# Changing a minibinder against a TNase-like protein

The target is a TNase-like domain-containing protein from Cyanobacteriota.

Target sequence: MQMKGSLLGAIVFMLLVAAQPWNQNKLNQFTEGFVSNVGAANSESWQFVSGSMADGDTFRVQQSGTEMPIRLCGIDAPEKAQPLGLRAQNYLQSLINEGDGSVAVVPVERDRYGRMVAEVFVLGNEEKFLQTELLQAGLAYVYPQYVDSCPNSEPMKLAEAIAQEEGLGVWSGEYQRPWEFRQSKRGH

Starting binder: MTREEREEGKELLFEHLAEQRRRYRRVMNNPDSTPEERAQARAVFRAEKRAIVSLFYKLAAMAQ

The two are predicted to dock like this:
């Protein structure tokens, strides 16, 4: 009844048992060791600044009077002027609302504009990773130029593949990538 | 958790996804499947894919 051994021991046991249909119970035992909010384990708690959402991947947060601009690591949401841009923005807002505006920020780096490039989680009734929620809804793209600098690049790519397979959002039609849209607006 | 253990856990998650895809395909490729059974299989497979995404980033977080 009580599971013996560390998470290490559970993983080794599952690998020794070979991939069979009954391995579902072993996979369940492996995952039972995961603590709620494990994805946000190294996060800092911040409060979303009401009205600060610039688009589906950029907003501001505050803590004790300090404001910080956030750029979601590894993804690129449609610009406000693009199709689905407002939907991406509204969906991101709804995710943040699930935590009553509280967000868990995992910093990655600052960019040349002074924004904190970060992975961001919302800790409502369940933990949600904003990047993968947007991607699997088809309301953002993996940003190929930058995604590999993000700790969770692999689940982001899988989340995008899910939206592609299901034909959701930006995958429901022929849409221009946001980075290409921005480049065309520069007018070369 | 070591890097090797994390990679092995990722292999298990991919094997689980492959099994869930096989279950889904069995329903979709069976000419006797009803529209209700097909809809159920899609919903289950969608839920499993999303759960696996969650497990991937939880596993990555444990690498520290």
């Amino acid at each position: 009844m009580q599971m013996k051994g560390s998470l290490l021991g559970a993983i080794v046991f599952m690998l020794l048992v070979a991939a069979q249909p009954w391995n579902q119970n072993k996979l369940n035992q492996f995952t039972e060791g995961f603590v709620s909010n494990v994805g946000a384990a190294n996060s800092e708690s911040w409060q979303f600044v009401s009205g600060s959402m610039a688009d589906g991947d950029t907003f501001r947060v505050q803590q004790s009077g300090t404001e910080m601009p956030i750029r979601l690591c590894g993804i690129d949401a449609p610009e406000k002027a693009q199709p689905l841009g407002l939907r991406a923005q509204n969906y991101l807002q709804s995710l943040i609302n699930e935590g009553d505006g509280s967000v868990a920020v995992v910093p990655v780096e600052r960019d040349r504009y002074g924004r904190m490039v970060a992975e961001v989680f919302v800790l409502g009734n369940e933990e949600k990773f904003l990047q993968t929620e947007l991607l699997q809804a088809g309301l953002a793209y993996v940003y190929p130029q930058y995604v590999d600098s993000c700790p969770n690049s692999e689940p982001m790519k899988l989340a995008e593949a899910i939206a592609q397979e299901e034909g959701l959002g930006v995958w429901s039609g022929e849409y221009q990538r946001p980075w290409e849209f921005r480049q065309s607006k520069r007018g070369h | 958790m070591t890097r090797e253990e994390r990679e092995e856990g990722k292999e298990l998650l991919f094997e689980h996804l492959a099994e869930q895809r096989r279950r889904y395909r069995r329903v979709m490729n069976n000419p006797d499947s009803t529209p209700e059974e097909r809809a159920q299989a899609r919903a289950v497979f969608r839920a499993e894919k999303r759960a696996i995404v969650s497990l991937f980033y939880k596993l990555a977080a444990m690498a520290q």

Nothing here was measured: all structures and effects on binding are a model's predictions.

## Contacts along both binder helices

Is p.Leu12Ala + p.Leu55Tyr predicted to improve binding, or is it a liability? It is a large liability. Binder Leu12 lies against target Leu15, whereas alanine only grazes target Trp22. Binder position 55 trades target Thr31 and Phe34 for Leu27. The binder shifts, and its Lys49 loses a salt bridge to target Glu166.

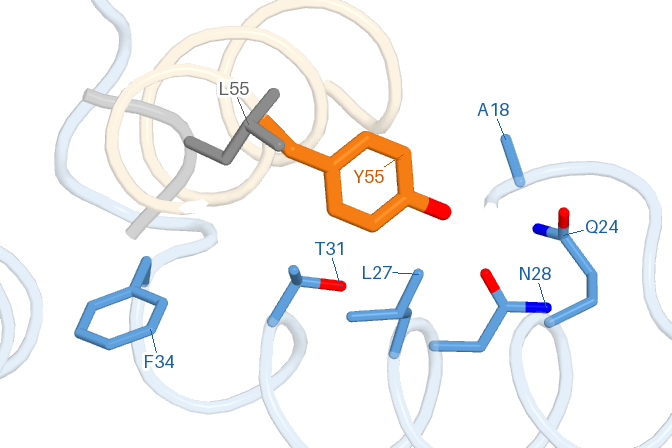
Binder p.Leu55Tyr near target Leu27, Thr31 and Phe34, with the old side chain gray, the new one orange and target residues blue. Each close-up shows one of several predicted models, with close polar atoms joined by dashes; some don't hold up in repeat predictions, and the text doesn't count them.

Is p.Glu8Met + p.Arg46Lys + p.Ala61Ile neutral for predicted binding? No, it is highly detrimental. In the starting design, binder Glu8 has no lasting contact, Arg46 brushes target Glu166, and Ala61 sits against target Gly39. Branched isoleucine may crowd that spot, but the variant cannot be placed reliably, so this is a guess.

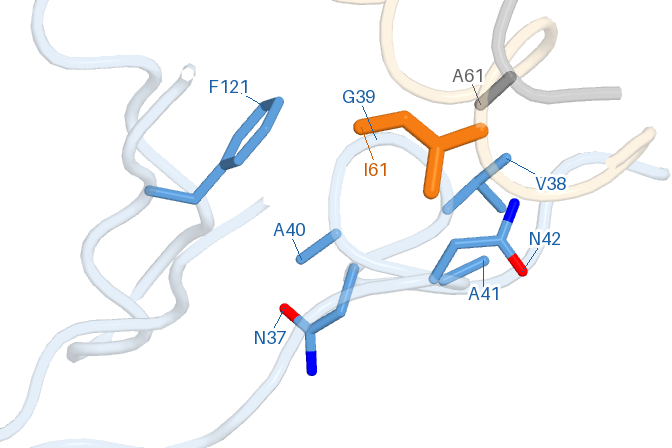
Binder p.Ala61Ile, overlaid on the earlier pose, near target Val38, Gly39 and Phe121.

Does p.Arg21Lys + p.Arg50Gln weaken the modelled interaction? Yes, greatly. Lysine at binder position 21 keeps the salt bridge to target Glu165, but glutamine at 50 hardly reaches target Gln136, against which arginine rests. Losing length and positive charge near an acidic surface is a plausible cause.

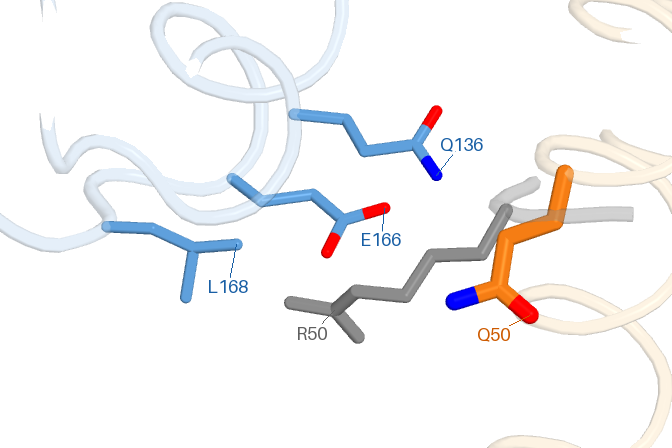
Binder p.Arg50Gln near target Gln136, Glu166 and Leu168.

Where does p.Ile52Gln + p.Met62Ile + p.Gln64Leu stand against the best design so far in predicted binding? Far behind, with no dependable pose. Binder Ile52 and Gln64 originally just skim target Leu158 and Asn42, respectively. Met62 nestles against target Leu7, Phe34 and Val38, a nonpolar surface that stiffer isoleucine may follow less well.

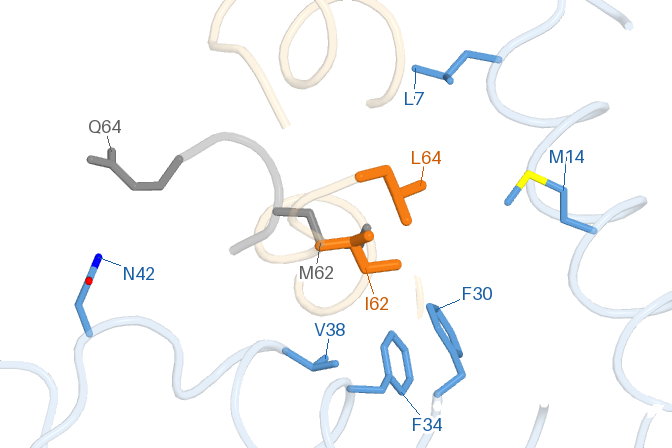
Binder p.Met62Ile + p.Gln64Leu near target Leu7, Phe34, Val38 and Asn42.

Is p.Leu12Glu + p.Arg46Ile + p.Ala61Leu predicted to be a better, worse or equivalent binder? A worse one. Binder Glu12 swaps nonpolar packing for a salt bridge to target Lys26, and position 46 still only brushes target Glu166. Binder Leu61 reaches target Phe34 and Phe121, with a backbone hydrogen bond to Asn37. The pose shifts, however, taking binder Tyr57 off target Gly39 and binder Lys58 off target Val38. New contacts need not add up to a gain.

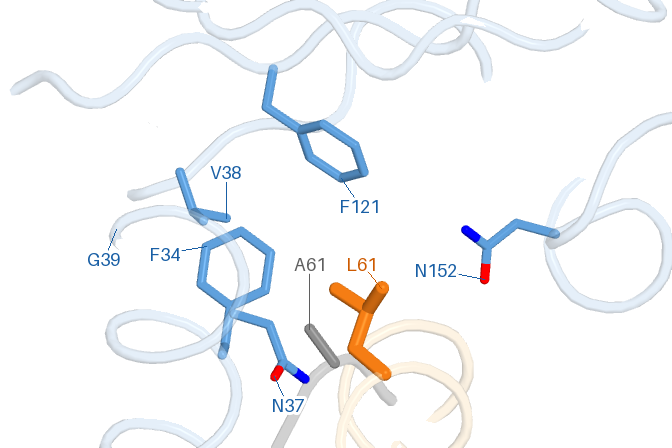
Binder p.Ala61Leu near target Phe34, Asn37 and Phe121.

## The second helix and the target's acidic residues

Does p.Phe56Ile + p.Lys58Phe help predicted binding or hinder it? It hinders it severely, leaving the pose uncertain. Binder Phe56 originally covers target Pro155 and Leu158, while Lys58 lies along target Phe34 and Val38. Removing a ring at one site and replacing a flexible chain with a ring at the other could each spoil the fit.

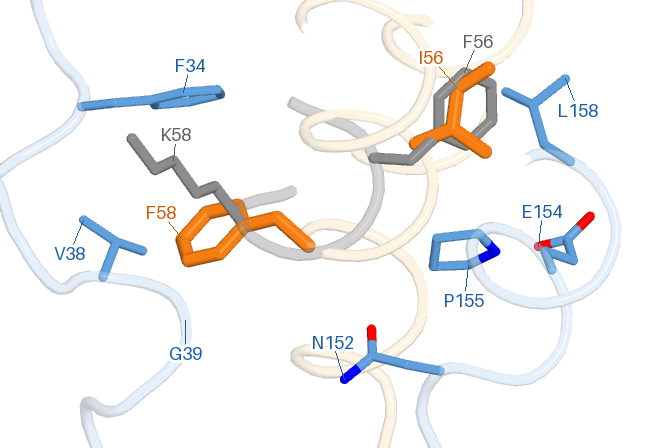
Binder p.Phe56Ile + p.Lys58Phe, overlaid on the earlier pose, near target Phe34, Val38, Pro155 and Leu158.

Does p.Lys10Arg + p.Lys49Ile + p.Gln64Arg leave predicted binding unchanged? No, it is detrimental. Binder position 10 exchanges its salt bridge with target Glu154 for a hydrogen bond to the target's Pro151 backbone, and position 64 stays marginal. Binder Ile49 cannot keep lysine's salt bridges to target Glu165 and Glu166. In a shifted pose it meets target Thr132 and Leu158, while binder Val53 loses both, along with target Ala159.

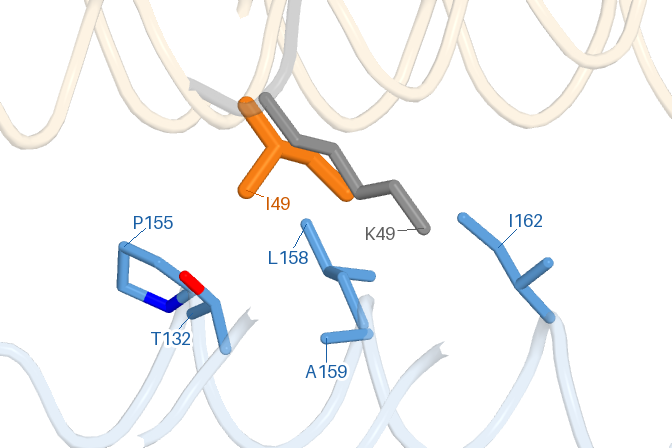
Binder p.Lys49Ile, with the old binder overlaid on the new pose, near target Thr132, Leu158 and Ile162.

Is p.Lys49Ala + p.Phe56Trp expected to weaken the interaction? Yes, by a wide margin. Binder Ala49 still touches target Ile162 but gives up the salt bridges to Glu165 and Glu166. Binder Trp56 keeps target Pro155 and exchanges Leu158 for Glu154. Together with the previous variant, this suggests that position 49 needs its charge.

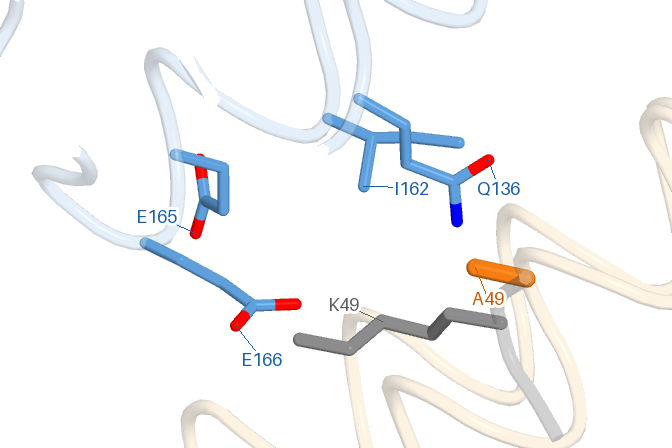
Binder p.Lys49Ala near target Ile162, Glu165 and Glu166.

How does p.Lys10Glu + p.Gln20Leu compare with the best design so far in computed binding? It falls far behind, and no trustworthy pose emerges. Binder Gln20 has no stable contact to lose, but Lys10 pairs with target Glu154. Reversing that charge could turn attraction into repulsion.

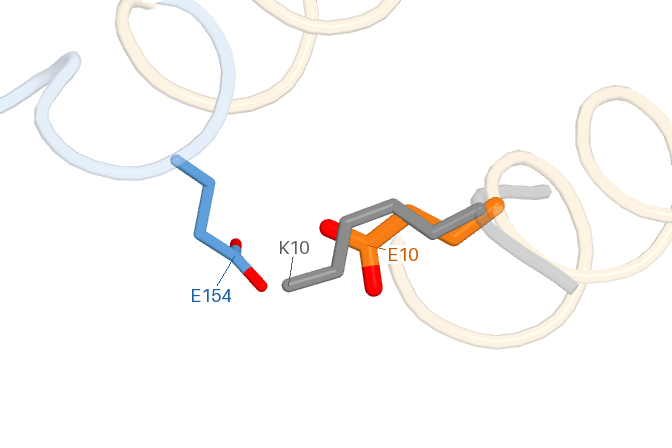
Binder p.Lys10Glu, overlaid on the earlier pose, near target Glu154.

## Around target Phe121 and Pro155

Does the model rate p.Arg50Lys + p.Tyr57Ile as a better, worse or equivalent binder? Worse. Binder Lys50 retains the charge but only grazes target Gln136 and Ile162, hinting that arginine's reach matters. As the binder shifts, its Ile57 keeps target Phe121, Phe129 and Pro155 and adds Thr132, but loses tyrosine's contacts with Gly39 and Asn152. A broad ring may fill this site better.

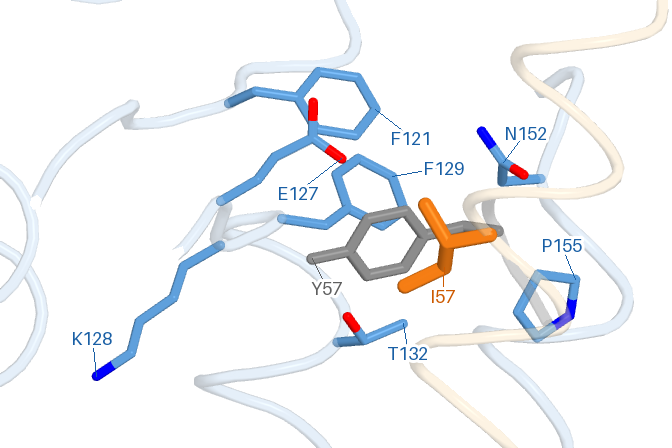
Binder p.Tyr57Ile near target Phe121, Phe129, Thr132 and Pro155.

Is p.His16Gln + p.Ala61Met a predicted improvement or a liability? An improvement, and it becomes the best design so far. Binder Gln16 meets target Leu27, where histidine had no steady partner. Binder Met61 extends to target Val38, Asn42 and Phe121, and in the shifted pose binder Arg50 hydrogen-bonds to the target's Gln136 backbone. Unbranched methionine may settle in more easily than leucine or isoleucine, though each came with other changes.

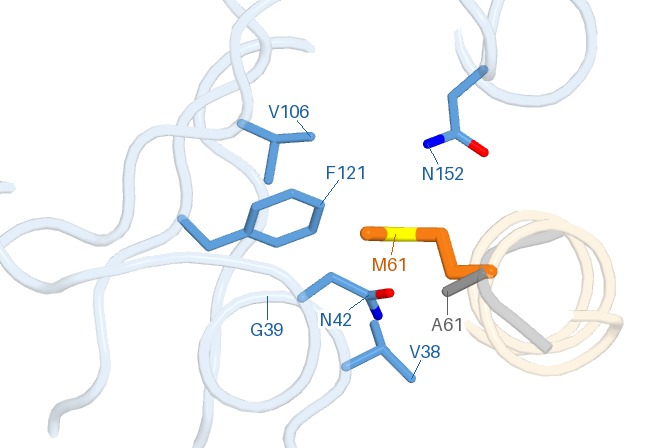
Binder p.Ala61Met near target Val38, Asn42 and Phe121.

Is p.Arg46Tyr + p.Ala51Ile neutral as far as modelled binding goes? No, it is very damaging, and the binder's placement is unresolved. In the best design so far, binder Arg46 now forms a salt bridge with target Glu166, which tyrosine cannot make. Binder Ala51 has no persistent contact, so the effect of its added bulk is unclear.

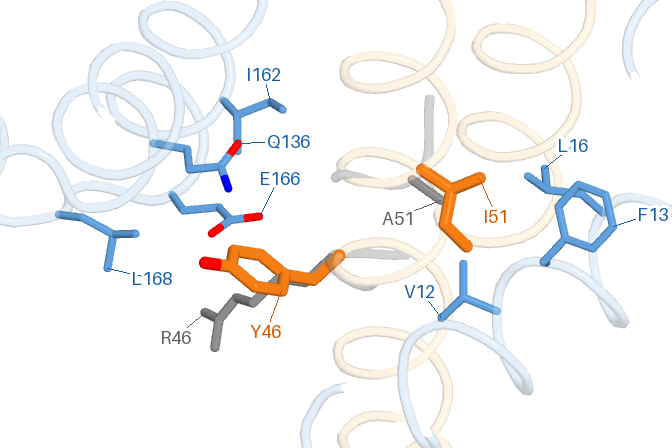
Binder p.Arg46Tyr + p.Ala51Ile, overlaid on the earlier pose, near target Leu16, Ile162 and Glu166.

Does p.Arg21Met + p.Phe56Met loosen the predicted interaction? Yes, sharply. Binder position 21 loses its salt bridge to target Glu165 and finds no replacement. Binder Met56 touches target Glu154 and Pro155 but, like tryptophan earlier, leaves Leu158. Either loss could be responsible.

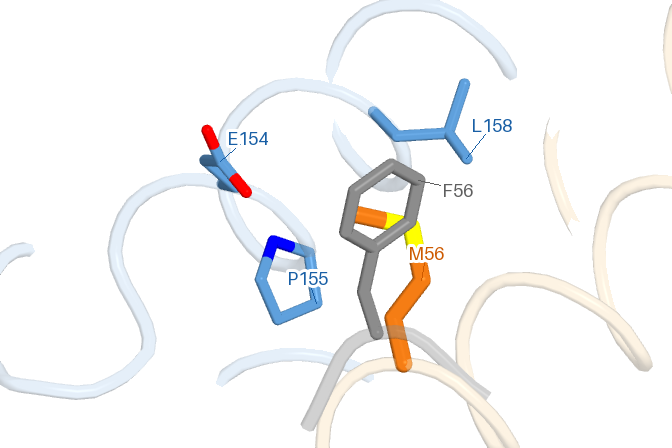
Binder p.Phe56Met near target Glu154, Pro155 and Leu158.

Where does p.Arg46Trp + p.Glu48Asp + p.Lys58Arg rank against the best design so far in predicted binding? Far behind. The binder adopts a different pose altogether. Its position 46 leaves target Glu166 for Phe34, while position 58 moves from target Phe34, Ser36 and Val38 to Gln136, Ile162 and Glu166. Binder position 48 leaves target Leu16 for Phe121 and Asn152, where aspartate lies near the like charge of target Glu119. Losing arginine's salt bridge may contribute to this rearrangement.

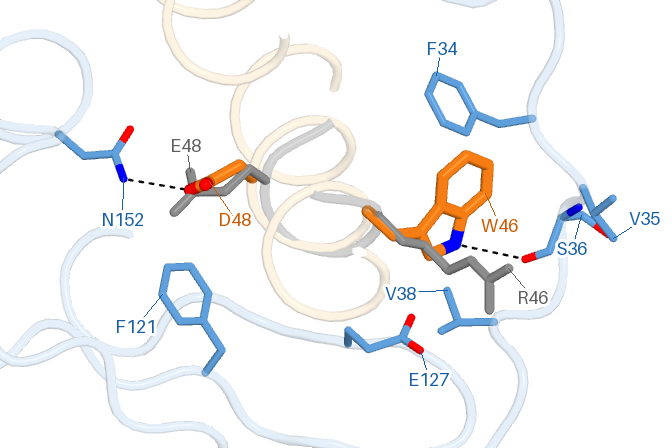
Binder p.Arg46Trp + p.Glu48Asp, with the old binder overlaid on the new pose, near target Phe34, Phe121 and Asn152.

Would p.Phe56Tyr + p.Tyr57Trp make a better, worse or equivalent binder by prediction? A better one, and both changes are carried forward. Binder Tyr56 keeps phenylalanine's hold on target Pro155 and Leu158 and adds a hydrogen bond to Glu154. With a shift in pose, binder Trp57 retains target Phe121, Phe129 and Pro155, trading Val38 and Asn152 for Glu127 and Lys128. The added hydroxyl and the larger ring may both help.

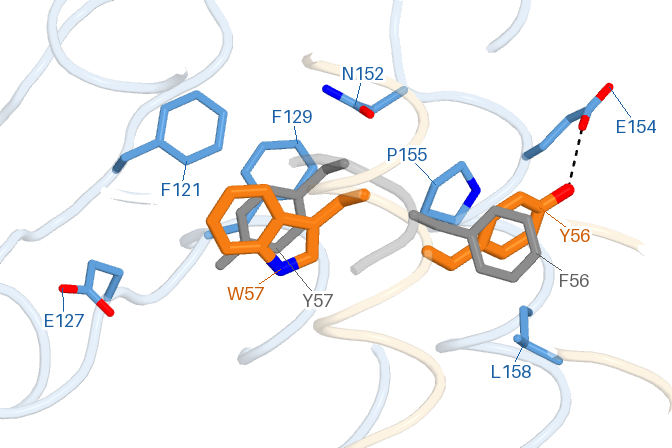
Binder p.Phe56Tyr + p.Tyr57Trp near target Phe121, Phe129, Glu154, Pro155 and Leu158.

## The edges of the interface

Is p.Phe14Leu + p.Ser54Thr expected to aid binding, or is it a liability? It is a serious liability. Binder position 14 still touches target Leu158, and 54 has no steady contact either way, so local contacts explain little. The pose shifts, separating binder Arg46 from target Glu166, Lys49 from target Glu165, and Arg50 from target Gln136. Binder Arg50 instead pairs with target Glu133, close to the positive Lys128.

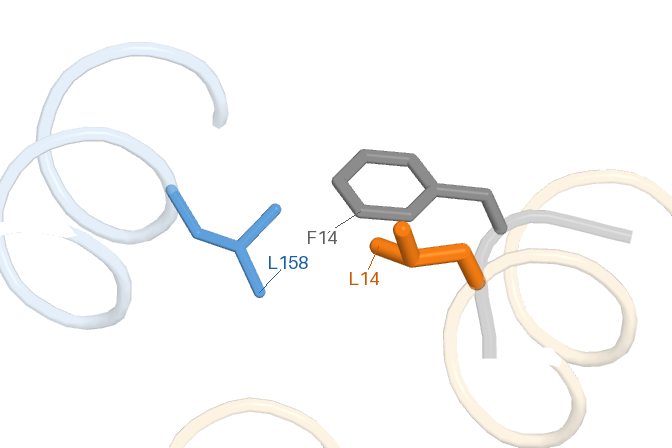
Binder p.Phe14Leu near target Leu158.

Is p.Gln20Arg + p.Ser54Thr + p.Ala60Asn neutral for computed binding? No, it is beneficial, and this is the new best design so far. Binder Arg20 just reaches target Val17, and Thr54 again has no lasting partner. Binder Asn60 turns alanine's glancing contact with target Asn152 into a hydrogen bond, and binder Met61 gains a backbone hydrogen bond to target Asn42. Since Thr54 is tolerated here, the previous setback more likely reflects losing binder Phe14.

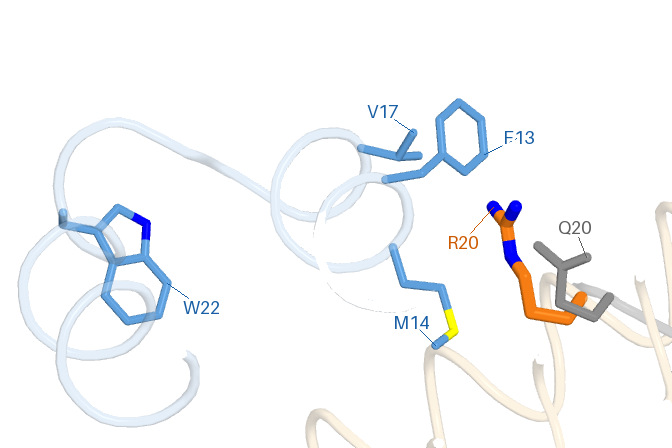
Binder p.Gln20Arg near target Met14, Val17 and Trp22.

Does p.Arg46Lys + p.Met61Ala weaken the predicted interaction? Yes, it does, so both changes are dropped. Binder Lys46 is still positive but loses the salt bridge to target Glu166. Binder Ala61 keeps only target Val38, giving up Gly39, Phe121 and the hydrogen bond to Asn42. Binder Arg50 also exchanges its bonds to target Gln136 and Glu166 for a salt bridge to Glu133. Reach appears useful at both changed positions.

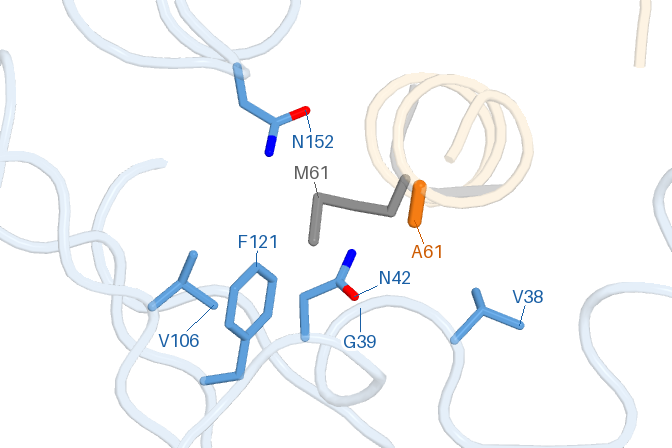
Binder p.Met61Ala near target Val38, Gly39, Asn42 and Phe121.

## The whole interface

The best design overall carries p.His16Gln + p.Gln20Arg + p.Ser54Thr + p.Phe56Tyr + p.Tyr57Trp + p.Ala60Asn + p.Ala61Met. It is predicted to bind far better than the starting design, and its interface is modelled with confidence.

Final binder: MTREEREEGKELLFEQLAERRRRYRRVMNNPDSTPEERAQARAVFRAEKRAIVTLYWKLNMMAQ

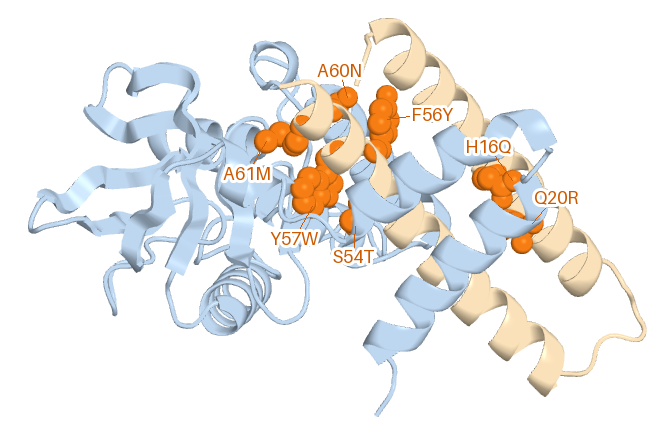
The final complex, with the target pale blue, the binder pale orange and side chains that differ from the start as orange spheres.

What does this target want from a binder? Changes always came in groups, so preferences at single positions are inferences. The predictions favor long, positive side chains facing target Glu165 and Glu166: binder Arg21, Arg46, Lys49 and Arg50, the last also hydrogen-bonding to the target's Gln136 backbone.

They also favor close nonpolar packing, mostly from the second helix. Binder Val53 fits target Thr132, Leu158 and Ala159, with binder Phe14 also on Leu158. A six-membered ring at binder position 56 covers target Pro155 and Leu158; tyrosine's hydrogen bond to target Glu154 does not persist in the final model. Binder Trp57 supplies a broad ring for target Phe121 and Phe129, and flexible Met61 spans target Val38, Gly39 and Phe121. Binder Leu55 and Lys58 rest on target Phe34, while Asn60 offers target Asn152 a polar partner.

The predictions argue against removing the positive charges, assuming lysine can replace arginine, shrinking the aromatic side chains, or adding contacts at the cost of pulling the binder away from these sites.